Engineer: The target is ADP ribosylation factor like GTPase 5A, a small GTPase. Its site is largely hydrophobic, formed by helices near both ends of the chain and by neighboring strands and loops.

The target sequence: MGILFTRVWRLFNNQEHKVIIVGLDNAGKTTILYQFSMNEVVHTSPTIGSNVEEIVINNTRFLMWDIGGQESLCSSWNTYYTNTEFVIVVVDSTDRERIYVTREELYKMLAHEDLRKAGLLIFANKQDVKECMTVAEISQFLKLTSIKDHQWHIQACCALTGEGLCQGLEWMMSRLKIR

The starting design, a 73-residue minibinder: SEAEEEARLLDYIFDRLRRYPGALLVLRAGREIAEHFSDRDRARAKAFFRERADRNLFARYAAETYFAGVPDQ

Predicted complex (target, then binder):
Amino acid sequence: MGILFTRVWRLFNNQEHKVIIVGLDNAGKTTILYQFSMNEVVHTSPTIGSNVEEIVINNTRFLMWDIGGQESLCSSWNTYYTNTEFVIVVVDSTDRERIYVTREELYKMLAHEDLRKAGLLIFANKQDVKECMTVAEISQFLKLTSIKDHQWHIQACCALTGEGLCQGLEWMMSRLKIR
Amino acid sequence: SEAEEEARLLDYIFDRLRRYPGALLVLRAGREIAEHFSDRDRARAKAFFRERADRNLFARYAAETYFAGVPDQ
């Protein structure tokens, strides 16, 4: 039973994973993270004045902030990117006017050396809303098929109902390194 | 016995999942059990996740995917 015991022990005692979750205001990133927590105690408020929220769920540390940057983030970006395994980008599928902001900031992030090996998970949120951008349209706007140096996946979801969240999280988790 | 050790490990996993039902641990634990535990213990796990399926979407996902081919207990 040594092998099985070791697997169970690692399940609860492996190294902490680090994941960044970003999106424009009102994209639904906080709602998604709450769904992941399943009503566990969640630290959702940063220290006063900070735009970065840190939330630990099980053995994964999530760092969350609004895409497009506050000035306070500019000098600290290296601190947040180090050892990051995945970047989750939450897109409001109804927000056609601002998706170009998401595209510009995404590619700035992906150019950073500390994110060079990070995987990319896109949640196309609010897919329950009539006449939203399709997953294909969002993929096109973000030019995801042009990304050759990062594993990526785009997932339709509704953060409020939880639809699509398991599928996206499963894609990410099957690619997290167990150490 | 080896079977008794496996059952104790499963009991430990269940105790942890009752306390920490977040998505990541539920999905990781579900996958580990489905891939590495005996048929008897996989059946026990299916029942555990099904019991939680109406209030935990990740437990429902595990029951319906990782344990789909496992006979009901």

Analyst: Nothing here comes from an assay; the structures and all effects on binding are a model's predictions. Each variant carries mutations in the template, meaning the best binder so far.

Engineer: What happens with L9F in helix 1 and L24W in helix 2?

Analyst: The pair is computed to be unfavorable. Phe9 keeps the target's Leu4, Phe5 and Val8 but loses Met1. Trp24 leaves the target's Ile57, Asn58, Thr60 and Phe62 for Leu169, Met172 and Leu176, keeping Met173. The ring may be too large for leucine's niche.

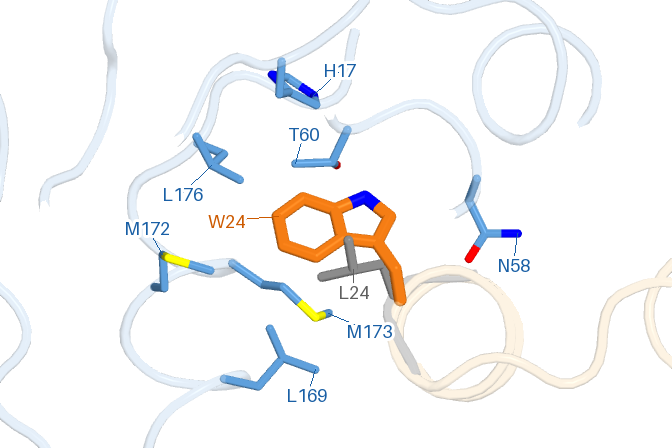
L24W near the target's Asn58, Thr60 and Met173, with the old side chain gray, the new one orange and target residues blue. Only one of the repeated predictions is pictured each time, with dashes for its possible hydrogen bonds; only those that persist from model to model count as bonds in the text.

Engineer: And L25A with R31Q, both in helix 2?

Analyst: This variant is computed to be favorable and becomes the template. Ala25 gives up the target's Leu11 and Phe12 but keeps its backbone hydrogen bond to Asn58, while Gln31 loses the salt bridge to Glu170. The binder's Tyr12 and Glu32 gain the target's Val8 and Leu11, respectively, so smaller side chains may let the helices settle closer.

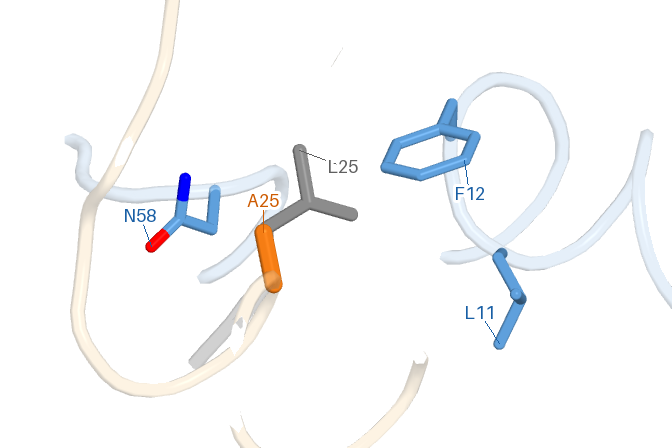
L25A beside the target's Leu11, Phe12 and Asn58.

Engineer: How about A25E and E32Q, in the same helix?

Analyst: They are computed to be unfavorable. Glu25 reaches the target's Phe12 and hydrogen bonds to Asn58, but the binder's Leu24 loses its backbone bond to that asparagine. Gln32 forfeits the salt bridge to the target's Arg7. Either loss could matter.

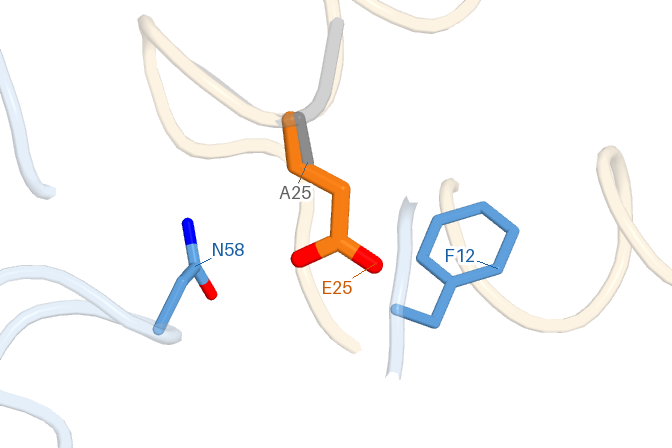
A25E with the target's Phe12 and Asn58.

Engineer: What of A23K in helix 2 with N56I in a loop?

Analyst: That is computed to be strongly unfavorable, with no reliable binding mode. In the template, Ala23 makes backbone hydrogen bonds to the target's Phe36 and Asn58, and Asn56 rests on the target's Met38. Lysine might crowd that close approach, though either mutation could be responsible.

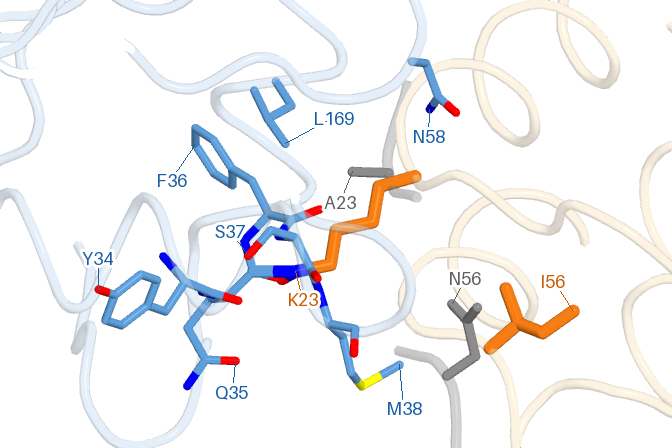
A23K and N56I around the target's Phe36, Met38 and Asn58.

Engineer: And A25E with P21W, in the loop before helix 2?

Analyst: The combination is computed to be unfavorable. Trp21 loses proline's contact with the target's Glu40 and only grazes Met38. Glu25 lies against the target's Asn58, but the backbone bonds to it from binder positions 24 and 25 disappear. Both Glu25 variants lose the Leu24 bond, suggesting that glutamate disturbs this spot.

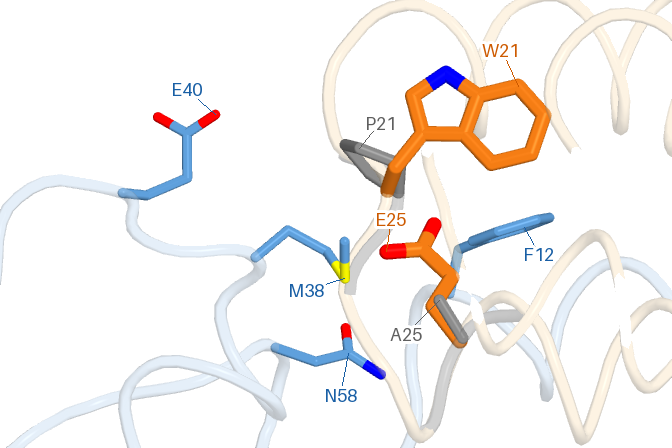
A25E and P21W with the target's Phe12, Met38, Glu40 and Asn58.

Engineer: What do E5Y and L17R do in helix 1?

Analyst: Together they are computed to be highly unfavorable, and the binder cannot be placed with confidence. Glu5 and Leu17 only brush the target's Met1 and Phe12, so contacts explain little. Replacing leucine with a charge might disrupt the binder's own packing.

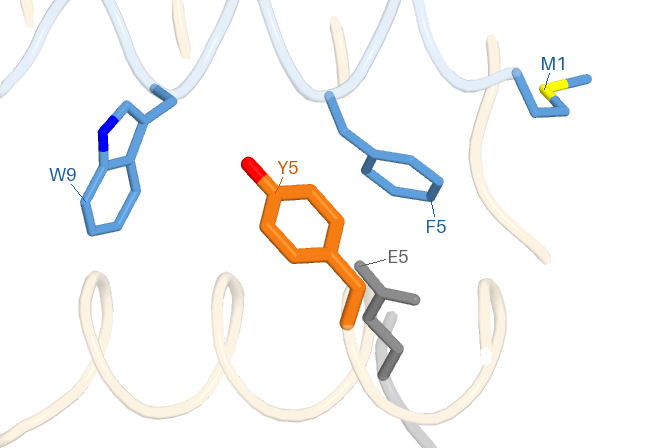
E5Y near the target's Met1, Phe5 and Trp9.

Engineer: How do R28M and Q31R fare in helix 2?

Analyst: They are computed to be about neutral, so the template stays. Met28 lies on the target's Met173, as arginine does. Arg31 firms up contact with Met173 and hydrogen bonds to Ser174. Perhaps offsetting this, the binder's Leu24 loses the target's Phe62 and its bond to Asn58.

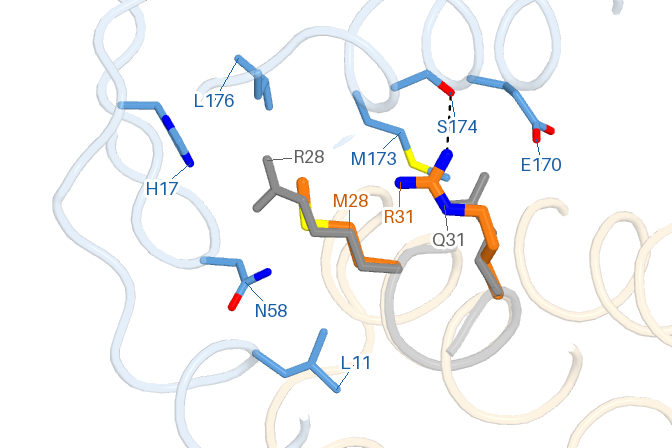
R28M and Q31R near the target's Glu170, Met173 and Ser174.

Engineer: And R16Q in helix 1 with Y61W in helix 4?

Analyst: This pair is computed to be favorable, and both mutations join the template. The partners are unchanged: Gln16 meets the target's Phe12, while Trp61 covers its Cys166, Gln167 and Glu170 and retains the hydrogen bond to Glu170. The broader ring may bury more surface, but the contacts do not show which mutation helps.

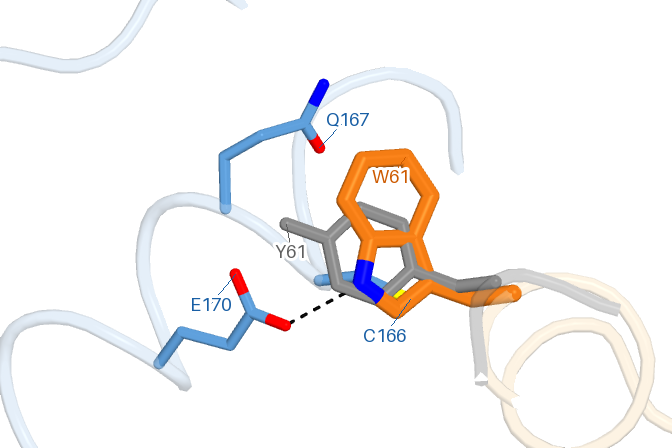
Y61W against the target's Cys166, Gln167 and Glu170.

Engineer: What about E6L in helix 1 and G22W in the following loop?

Analyst: The result is computed to be unfavorable. Leu6 adds the target's Met1 to Leu4, and Trp22 reaches its Ser37, Ile57 and Asn58, whereas glycine hardly touches anything. However, the binder's Leu24 loses the target's Asn58 and Phe62. The added bulk may displace a more valuable neighbor.

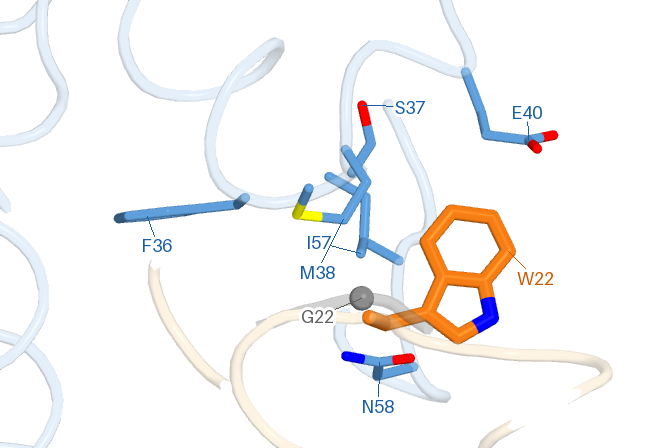
G22W near the target's Ser37, Ile57 and Asn58.

Engineer: And L27Y in helix 2 with L57S in helix 4?

Analyst: These are computed to be very unfavorable, leaving no dependable complex. The template's Leu27 sits on the target's Leu169 and Met173, where tyrosine may be too bulky or polar. The binder's Leu57 only skims the target, though serine there could weaken the fold.

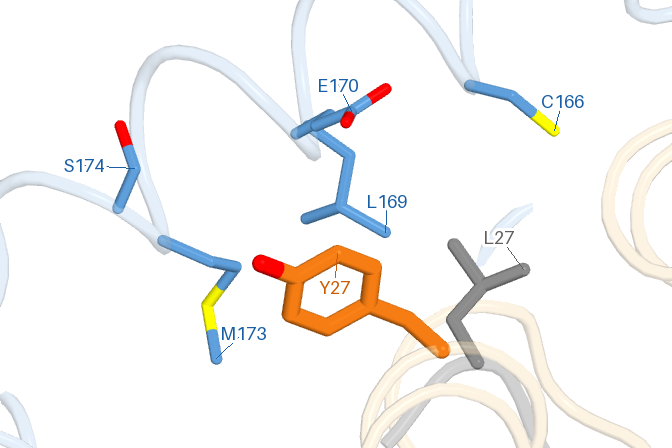
L27Y beside the target's Leu169, Glu170 and Met173.

Engineer: What does L9F do alongside Q16E in helix 1?

Analyst: The variant is computed to be roughly neutral and is not kept. Phe9 retains the target's Leu4, Phe5 and Val8, and Glu16 retains Phe12. Phenylalanine seems tolerated, which points to L24W as the likelier problem in the first variant.

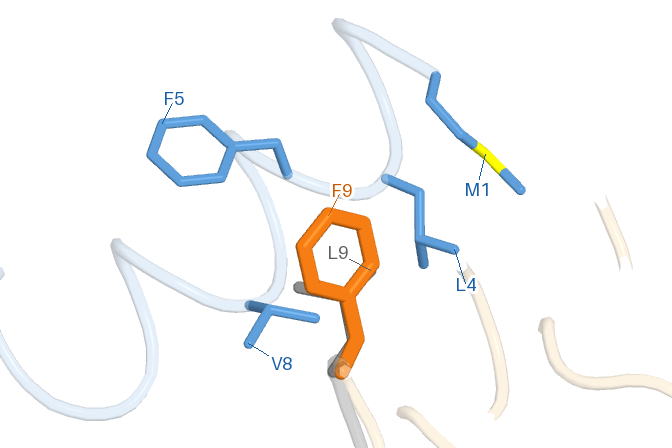
L9F among the target's Met1, Leu4, Phe5 and Val8.

Engineer: How about E2K in helix 1 and A29S in helix 2?

Analyst: Their effect is computed to be negligible, and the template stands. Lys2 loses a faint contact with the target's Met1, while Ser29, like alanine, just brushes its Leu11. Both positions appear peripheral.

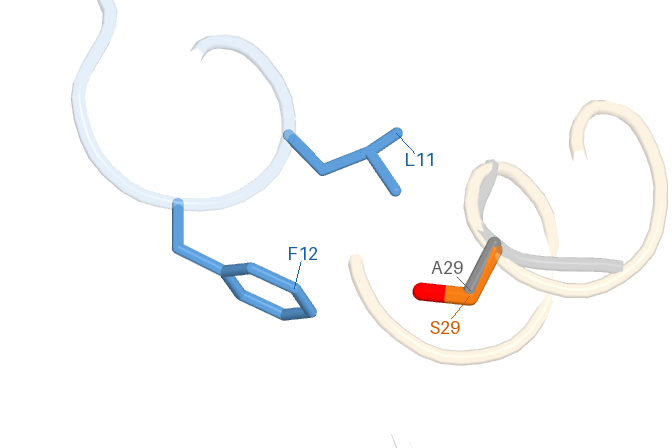
A29S near the target's Leu11 and Phe12.

Engineer: And I13V in helix 1 with L27M in helix 2?

Analyst: They are computed to be essentially neutral, so neither carries forward. Val13 keeps the target's Val8 and Phe12. Met27 holds its Leu169 and Met173 and adds Cys166 and Glu170. These conservative swaps probably preserve the hydrophobic fit.

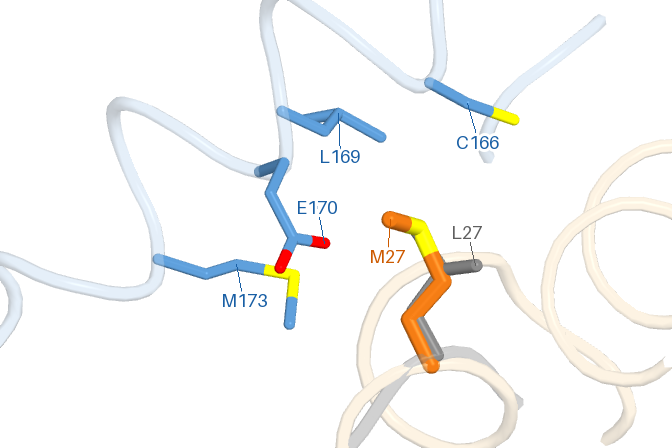
L27M with the target's Cys166, Leu169, Glu170 and Met173.

Engineer: What about I13Y with the loop mutation N56I?

Analyst: That variant is computed to be strongly unfavorable, with no trustworthy placement. Tyrosine may not fit where Ile13 meets the target's Val8 and Phe12. Yet both variants with N56I fare this badly, so losing the asparagine beside the target's Met38 is also suspect.

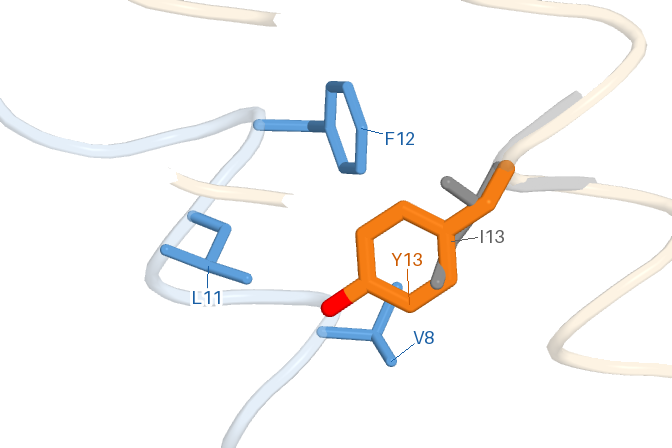
I13Y near the target's Val8, Leu11 and Phe12.

Engineer: And L9A in helix 1 with R28W in helix 2?

Analyst: Overall they are computed to be about neutral, leaving the template unchanged. Ala9 keeps only the target's Leu4. Trp28 trades the target's Leu11 for Leu176 while retaining Met173 and Ile178. The binder's Tyr12 gains the target's Trp9 and Asn13, while the binder's His36 loses its hydrogen bond to Arg7. Gains and losses may cancel.

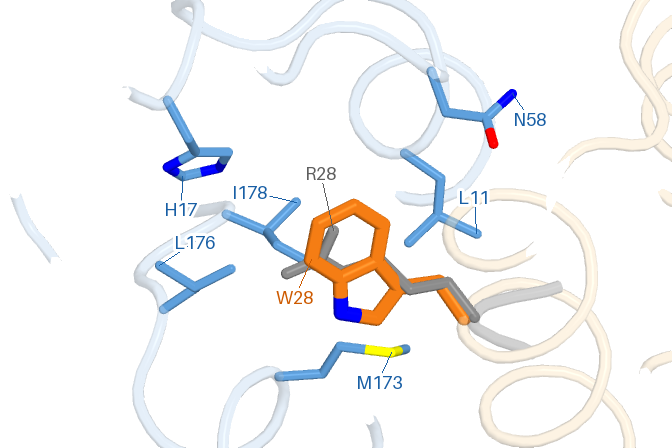
R28W near the target's Leu11, Met173, Leu176 and Ile178.

Engineer: Which design is best overall?

Analyst: The template carrying R16Q, L25A, R31Q and Y61W. It is computed to be favorable relative to the start, with a confidently predicted interface.

Its sequence: SEAEEEARLLDYIFDQLRRYPGALAVLRAGQEIAEHFSDRDRARAKAFFRERADRNLFARWAAETYFAGVPDQ

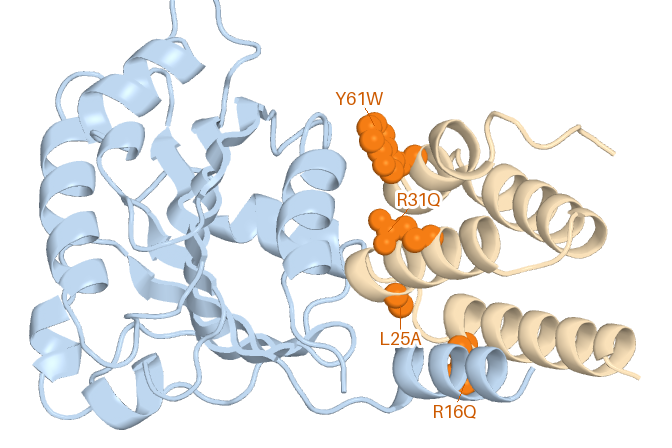
The final complex, with the target pale blue, the binder pale orange and side chains that differ from the start as orange spheres.

Engineer: So what does this target want from a binder?

Analyst: The predictions favor hydrophobic coverage of both target helices. Binder positions 9 and 13 cover the target's Leu4, Phe5, Val8 and Phe12; position 9 appears tolerant of size, while 13 suits isoleucine or valine. Leucine at 24 and leucine or methionine at 27 fit around the target's Met173. The binder's aromatic Phe58, Trp61 and Tyr66 span the target's Phe36, Cys166 and Glu170, although positions 58 and 66 are untested.

They also favor small residues at binder positions 22, 23 and 25, probably to preserve backbone bonds to the target's Phe36 and Asn58, along with glutamate at 32 facing its Arg7. They argue against large aromatics at 13, 22, 24 and 27, charges at 17, 23 and 25, and the mutations N56I and L57S. Since every mutation comes paired with another, each preference remains an inference.